Student: The target is a DUF5680 domain-containing protein from Pseudomonadota, or possibly one domain of it: MKFAALLGKKLKDDDVIEVLETHDMTVVYEFDRTHENMNDLYWSDSKPDGFQFGFDKDQVLYVVFLYITASEGFEPIDASTLDFPIYGTFDEAKNSFEADGISYSQSSGESGSSMYKWWIKGDFGSFTRHYQYQDGSLFRVTLSRKVSA

The starting design is a 71-residue minibinder: GLRLNQEGKNKVQRKALQFIFPNHLEEDDVEMTVLPPKKIGPGLYEVELILKAKGKTYRLYVEIPESEVIQ

In silico complex, binder last:
């Protein structure tokens, strides 16, 4: 599946609805409990297929979480269905980005003290692709819509 | 005191990212503090997240099952 092509589409767009129906996905509304002007969000999980869609307050698909390792009740996604490379280690991802001339950011050397340890995020124009590693192995890939500058 | 196992940390991180992106924040600009879990019912805990970005402070609350909490 070409997940990145779905970013920016709305929950009710035919392409999005077709994926939700094919994967038997239910949409969950998440209310802003804090009342601190934070936005309501919508989520739709395919735990058997290893991915989650996130929609913003305008029901625009802005994020896709792809599990490479089972976690949070998600089974691992079948990596053979993805249209982008799976870099098994942090160094492989970094070396590939540099070789391909991909602009990227990464966790700092002391990121072990932060929640976002061992990540590298490539800039692909309309979206970013974020690789996160745990214990030396690829854990999760996150695709997100770029914020317009 | 009480803290999260790896499954709980994965969930909290995802919840933080779910917030960061639609609010036009950058991952690298956010300082996150995870407060100790507090029991809110049978088998259920709540974790408060404090996110600091660009001079603003945001608070999120995440429900965590006791299987993801460590004594």
């Amino acid at each position: 599946m070409k997940f990145a092509a779905l970013l920016g589409k709305k929950l009710k767009d035919d392409d999005v609805i077709e994926v939700l129906e094919t994967h038997d996905m239910t949409v969950v509304y998440e209310f802003d409990r804090t009342h601190e002007n934070m936005n309501d969000l919508y989520w739709s999980d395919s735990k058997p297929d290893g991915f989650q869609f996130g929609f913003d307050k305008d029901q625009v698909l802005y994020v896709v979480f792809l599990y490479i390792t089972a976690s949070e009740g998600f089974e691992p996604i079948d990596a053979s269905t993805l249209d982008f490379p799976i870099y098994g280690t942090f160094d492989e991802a970094k070396n590939s980005f540099e070789a391909d001339g991909i602009s990227y950011s990464q966790s700092s050397g002391e990121s072990g003290s932060s929640m976002y340890k061992w990540w590298i995020k490539g800039d692909f124009g309309s979206f970013t692709r974020h690789y996160q590693y745990q214990d030396g192995s690829l854990f999760r890939v996150t695709l997100s819509r770029k914020v317009s500058a | 005191g009480l803290r999260l196992n790896q499954e709980g940390k994965n969930k909290v991180q995802r919840k933080a990212l779910q917030f960061i992106f639609p609010n036009h924040l950058e991952e690298d600009d956010v300082e996150m503090t995870v407060l100790p879990p507090k029991k809110i019912g049978p088998g259920l805990y709540e974790v408060e997240l404090i996110l600091k970005a660009k001079g603003k402070t945001y608070r999120l609350y995440v429900e965590i099952p006791e299987s993801e909490v460590i004594q």

Where do they meet?

Tutor: The binder's first helix and the following loop lie across the target's strands and neighbouring loops. There the target offers aromatic residues such as Tyr62 and Phe65 alongside charged ones such as Glu72 and Arg140. All structures and outcomes here are computed rather than measured.

Student: Each step modifies the best design so far, beginning with p.Gln13Asp. Binder Gln13 rests against target Met115 and hydrogen-bonds to its backbone, Gln132 and Arg140. Can you tell me how binding shifts, if at all?

Tutor: Predicted binding shifts upward, and the substitution is kept. Asp13 gives up target Met115, retains the Gln132 bond and forms a salt bridge with Arg140. Pairing opposite charges probably outweighs the lost contact.

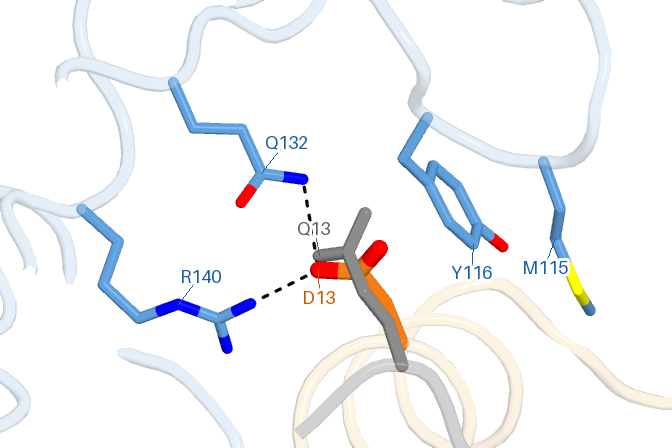
Binder p.Gln13Asp, with the old side chain gray, the new one orange, and target Met115, Tyr116, Gln132 and Arg140 blue. Here and below, any dashes link polar atoms that lie close in one sampled model; the text goes by what most predictions agree on, which may be fewer bonds.

Student: Binder Glu27 forms a salt bridge with target Lys117 and hydrogen-bonds to Trp119 and His130, lying against both. What is the impact of p.Glu27Phe?

Tutor: Predicted binding strength decreases sharply, so Glu27 stays. The variant cannot be placed reliably, leaving its contacts unknown. Phenylalanine presumably cannot replace the carboxylate's charge and hydrogen bonds.

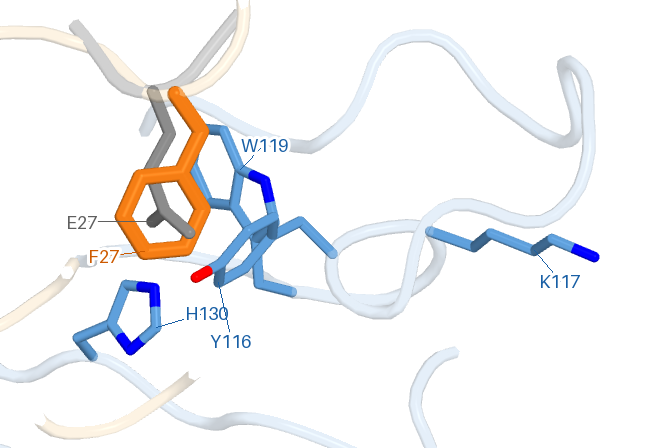
Binder p.Glu27Phe with target Tyr116, Lys117, Trp119 and His130.

Student: Binder Pro22 touches target Tyr62. Which direction does binding move with p.Pro22Met?

Tutor: Upward in the prediction, making this the best design so far. Met22 keeps target Tyr62 and reaches Asn39, Leu41 and Asp56, although packing is lost between binder Gln18 and target Trp43, and between binder Glu27 and target His130. The longer side chain probably fills this patch better, and removing proline may help the helix.

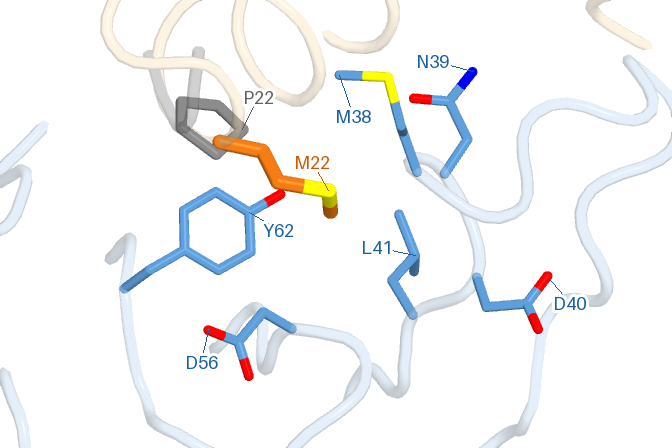
Binder p.Pro22Met with target Asn39, Leu41, Asp56 and Tyr62.

Student: Binder Lys9, in the first helix, has no lasting contact with the target. Does binding shift with p.Lys9Leu?

Tutor: It isn't predicted to shift appreciably, so the substitution is not adopted at this step. Leu9 meets target Tyr116, but that contact seems to add little.

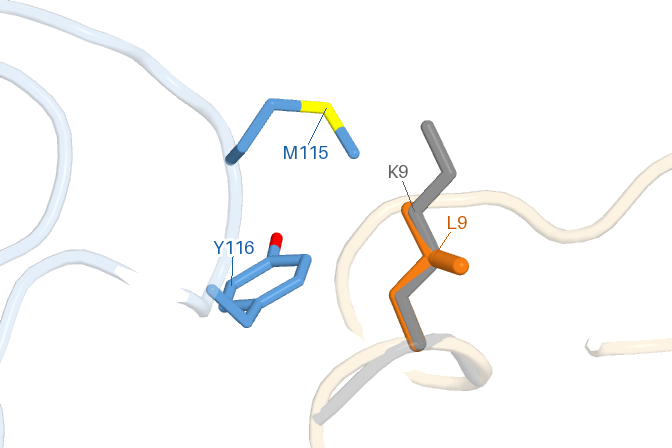
Binder p.Lys9Leu with target Met115 and Tyr116.

Student: Binder Glu7 sits against target Ser71 and hydrogen-bonds to it and to the Glu72 backbone. How does p.Glu7Ala affect binding strength?

Tutor: Computed strength decreases greatly, and Glu7 stays. Ala7 has no stable partner, and target Glu72 now packs with binder Arg14 in place of binder Asn10. Glutamate likely fastens the helix to this target loop through bonds that a methyl group cannot make.

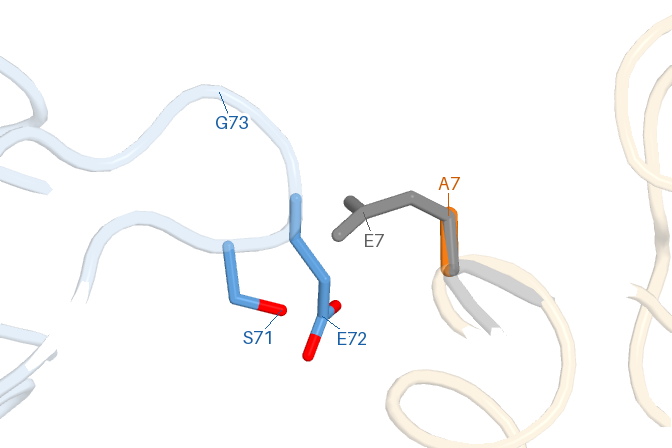
Binder p.Glu7Ala with target Ser71, Glu72 and Gly73.

Student: Back at binder Lys9, which lacks a steady partner, which way does binding move with p.Lys9Glu?

Tutor: Steeply downward in the prediction, so it is set aside. No dependable binding arrangement emerges, and the contacts don't explain why. Since leucine is tolerated, the added negative charge is a likelier cause than the loss of lysine.

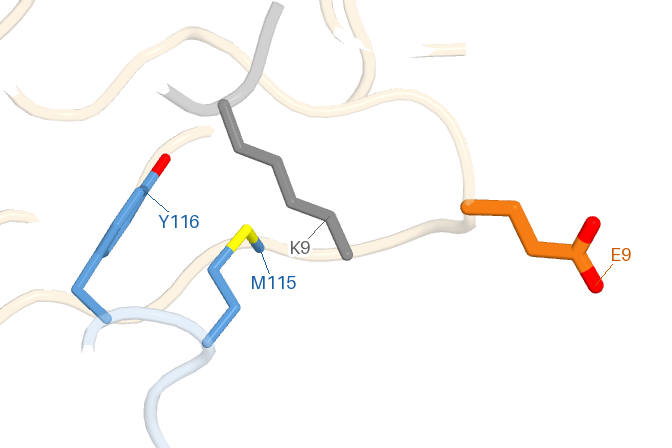
Binder p.Lys9Glu overlaid on the earlier design's pose, with target Met115 and Tyr116.

Student: Binder Met22 touches target Asn39, Leu41, Asp56 and Tyr62, while binder Lys9 and loop residue Leu35 have no regular partners. How does binding shift, if at all, with p.Lys9Leu + p.Met22Leu + p.Leu35Met?

Tutor: Modelled binding shifts upward, and all three are carried forward. Leu22 keeps those target contacts except Asn39, Leu9 only grazes target Met115, and Met35 makes no lasting contact. Leucine may fit the patch at 22 more neatly, but this step cannot assign credit to any one substitution.

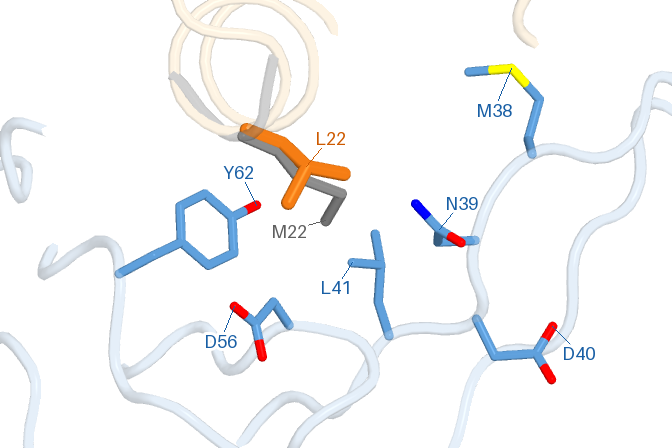
Binder p.Met22Leu with target Asn39, Leu41, Asp56 and Tyr62.

Student: Binder Gln18 lies against target Trp43 and Phe65, hydrogen-bonds to Gln52, and bonds through its own backbone to target Tyr62. What does p.Gln18Phe do to binding strength?

Tutor: Predicted strength decreases sharply, so Gln18 stays. The variant's placement is uncertain. A rigid ring may be too bulky here, and it cannot reproduce the amide's hydrogen bond, however inviting the aromatic neighbours look.

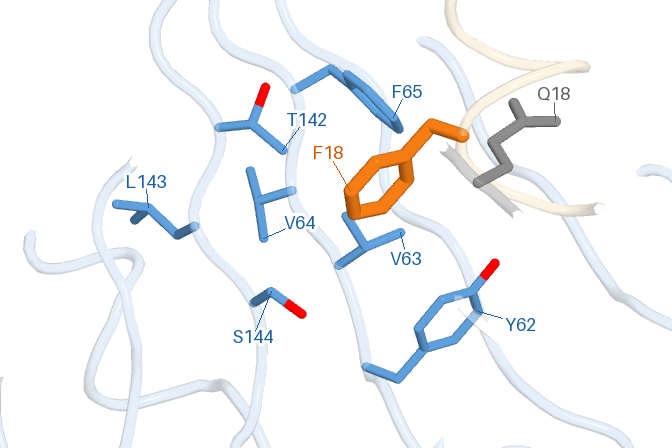
Binder p.Gln18Phe overlaid on the earlier design's pose, with target Tyr62, Val63, Phe65 and Thr142.

Student: Binder Arg14 hydrogen-bonds to target Gln52 and Tyr67, leans on Gln52 and Phe65, and forms a salt bridge with Glu72, while sitting near the like-charged Arg140. Binder Phe19 has no steady contact, and binder Asn23 just brushes target Met38. Where does binding go with p.Arg14Asn + p.Phe19Tyr + p.Asn23Val?

Tutor: Far downward in the prediction, and none is kept. Asn14 retains only the bond to target Tyr67, Tyr19 meets target Met38, and Val23 has no stable partner. The binder also shifts position: its Tyr61 gains target His35, while its Asn10 and Asp28 lose target Glu72 and Trp119, respectively. Losing arginine's network is a plausible cause, though the substitutions are not separated here.

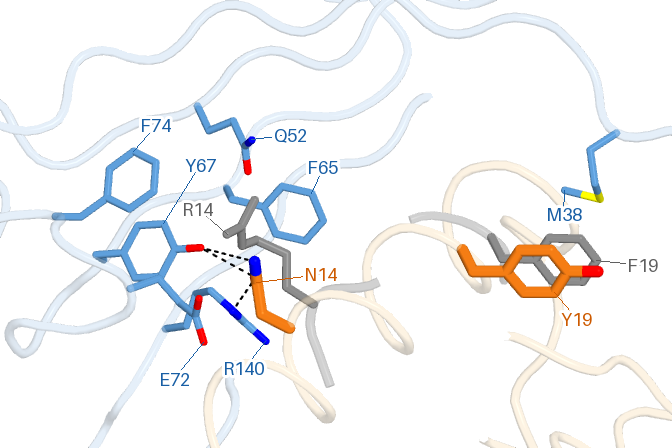
Binder p.Arg14Asn + p.Phe19Tyr with target Met38, Gln52, Phe65, Tyr67 and Glu72.

Student: Starting from those same Arg14 contacts, does binding shift with p.Arg14Val alone?

Tutor: Computed binding shifts far downward, so Arg14 stays. Val14 touches only target Phe65. Binder Asp13 gains contact with target Met115, but binder Glu7 and Gln18 lose their hydrogen bonds to target Ser71 and Gln52. Both replacements at 14 suggest that arginine's reach and polar tip are worth any repulsion from target Arg140.

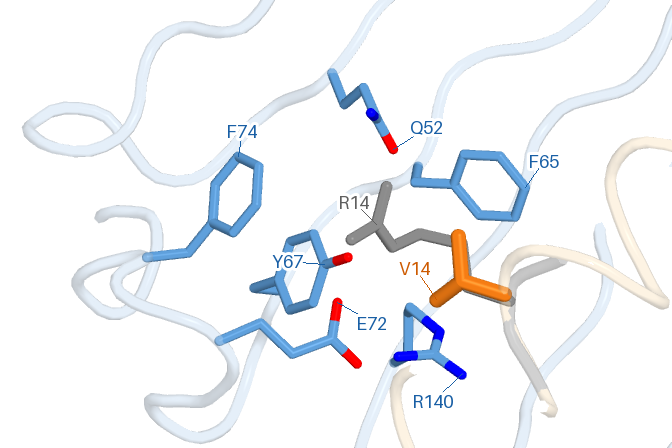
Binder p.Arg14Val with target Gln52, Phe65, Tyr67, Glu72 and Arg140.

Student: Binder Asp13 hydrogen-bonds to target Gln132 and pairs with Arg140. What is the impact of p.Asp13Lys?

Tutor: Predicted binding strength decreases, and Asp13 remains. Lys13 loses both partners, instead touching target Met115 and bonding to its backbone, while binder Gln6 meets target Gln134. Taken together, glutamine, aspartate and lysine suggest that complementing target Arg140 matters more than reaching Met115.

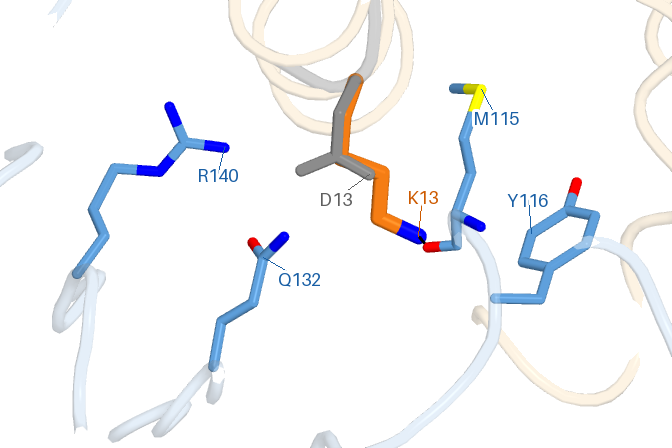
Binder p.Asp13Lys with target Met115, Tyr116, Gln132 and Arg140.

Student: Binder Phe21 covers target Tyr62, Val63, His130, Thr142 and Ser144. Which direction does binding move with p.Phe21Val?

Tutor: Downward, as modelled, so Phe21 is retained. Val21 reaches only target Tyr62 and Ser144. Other contacts rearrange, with binder Gln18, for example, losing its hydrogen bond to target Gln52 and gaining one to Tyr62. Valine is probably too small to span the strands as the ring does.

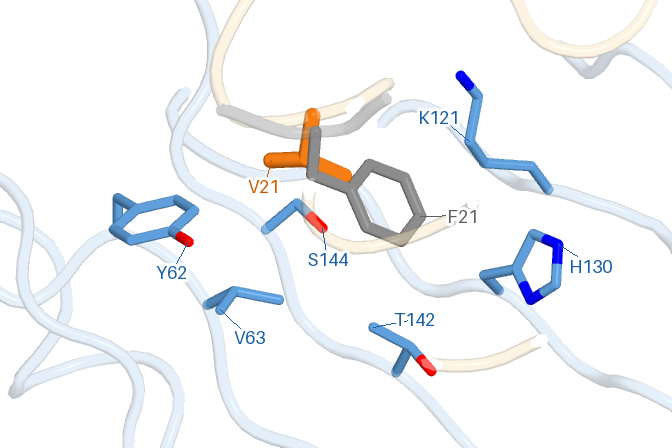
Binder p.Phe21Val with target Tyr62, Val63, His130, Thr142 and Ser144.

Student: Binder Leu22 nestles against target Leu41, Asp56 and Tyr62. How does binding shift, if at all, with p.Leu22Pro?

Tutor: It is predicted to shift downward, and Leu22 stays. Proline keeps only target Tyr62, although binder Tyr61 gains target Thr34. As with the earlier methionine comparison, this patch seems to prefer a longer, nonpolar residue that suits a helix.

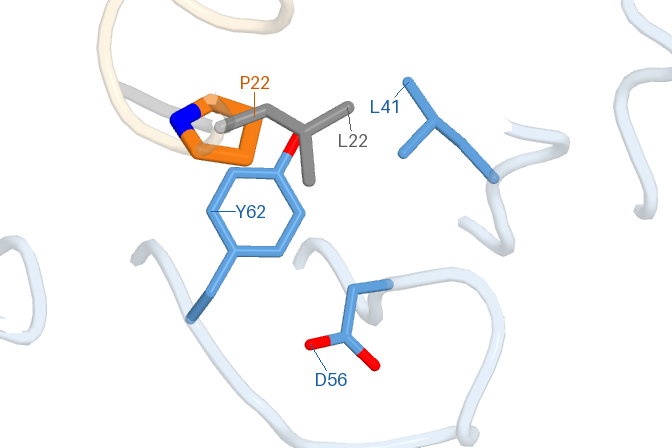
Binder p.Leu22Pro with target Leu41, Asp56 and Tyr62.

Student: Binder His24, in the loop after the helix, touches target Val147. How does p.His24Gln affect binding strength?

Tutor: Predicted strength is essentially unaffected, so the best design so far keeps His24. Gln24 still touches target Val147 and adds a hydrogen bond to its backbone. That bond may merely replace one with water.

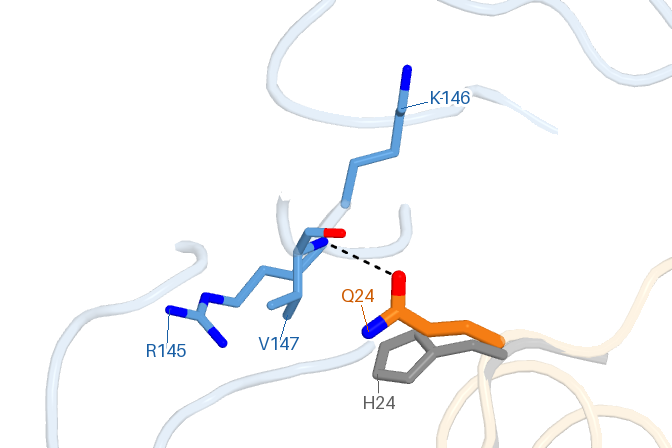
Binder p.His24Gln with target Arg145, Lys146 and Val147.

Student: Binder Asn10 hydrogen-bonds to target Ser71 and Gln134 and contacts Glu72 and Phe139. Binder His24 touches target Val147, and binder Glu63, on a strand, skims target Arg33. Which way does binding move with p.Asn10Gln + p.His24Asn + p.Glu63Ile?

Tutor: Strongly downward in the prediction, so all three are dropped. Gln10 keeps its target partners except Glu72 and bonds through its own backbone to target Arg140. Asn24 still meets target Val147, and Ile63 has no lasting contact. Among other changes, binder Gln6 gains a hydrogen bond to target Gln134, while binder Glu7 and Gln18 lose theirs to target Ser71 and Gln52. The longer residue at 10 may disturb its neighbours, but its effect is not isolated.

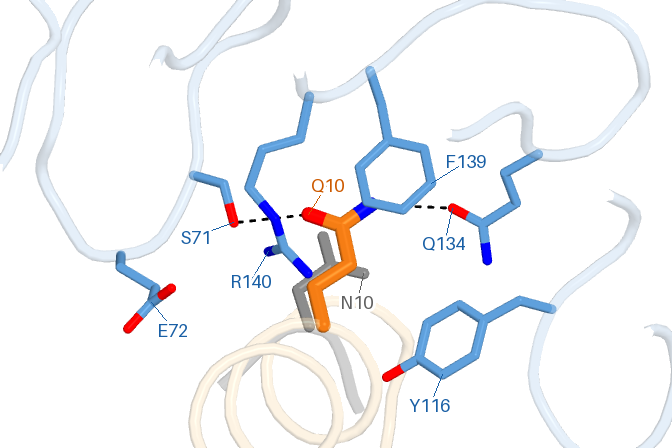
Binder p.Asn10Gln with target Ser71, Glu72, Gln134, Phe139 and Arg140.

Student: Binder Lys11 lies alongside target Glu72. Can you tell me whether binding shifts with p.Lys11Asn?

Tutor: Computed binding shifts downward, and Lys11 stays. Asn11 still touches target Glu72, but binder Glu7 loses its bond to target Ser71. Lysine's positive charge may suit this acidic neighbour, and asparagine is generally less favorable in helices.

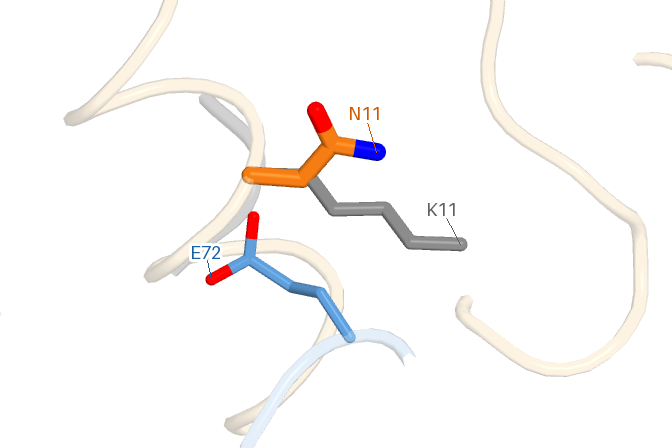
Binder p.Lys11Asn with target Glu72.

Student: Binder Leu17 rests on target Phe65. What is the impact of p.Leu17Val?

Tutor: Predicted binding strength decreases greatly, so Leu17 stays. Val17 still meets target Phe65, yet target Tyr62 loses its bond to the binder's Gln18 backbone and its contact with binder Phe21. Binder Glu7 also loses its bond to target Ser71. Shorter and branched near the backbone, valine may alter how the whole helix sits.

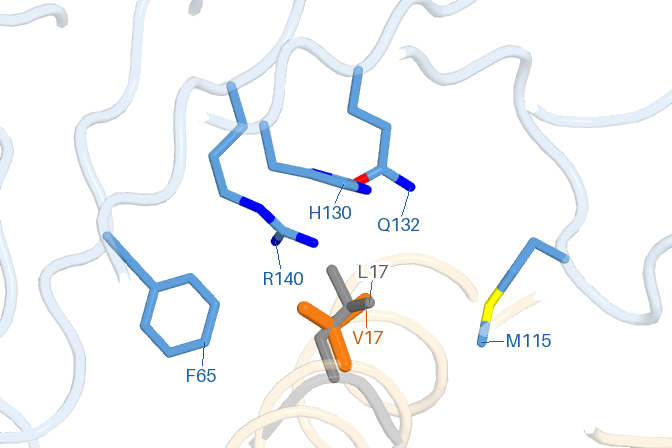
Binder p.Leu17Val with target Phe65, Met115, His130, Gln132 and Arg140.

Student: Which design is best overall?

Tutor: The one carrying p.Lys9Leu + p.Gln13Asp + p.Pro22Leu + p.Leu35Met relative to the start. It is predicted to bind far better than the starting design, and its interface is modelled with confidence.

Its sequence is: GLRLNQEGLNKVDRKALQFIFLNHLEEDDVEMTVMPPKKIGPGLYEVELILKAKGKTYRLYVEIPESEVIQ

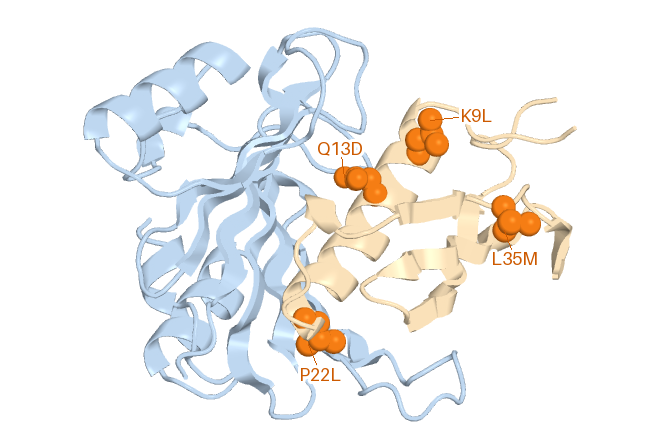
The final complex, with the target pale blue, the binder pale orange, and side chains that differ from the start as orange spheres.

Student: So what does this target want from a binder?

Tutor: The predictions favor a helix that combines specific polar contacts with well-fitted nonpolar ones. On the polar side, they favor binder Glu7 and Lys11 at the target's Ser71 and Glu72 loop, acidic Asp13 facing target Arg140, long, basic Arg14 reaching target Gln52, Tyr67 and Glu72, and the Gln18 amide at target Gln52. Binder Glu27 adds hydrogen bonds from the following loop to target Trp119 and His130. Binder Asn10 also looks worth keeping, though the evidence comes from a combined step.

For packing, they favor binder Leu17 on target Phe65, a broad ring at 21 across the strands, and leucine or methionine at 22 against target Leu41 and Tyr62. Binder positions 9 and 24 allow some freedom, accepting leucine and glutamine respectively.

In the binder, the predictions argue against glutamate at 9, lysine at 13, phenylalanine at 18 or 27, proline at 22, and the shorter replacements at 7, 11, 14, 17 and 21. Even a substitution that keeps its own contact can loosen others along the helix.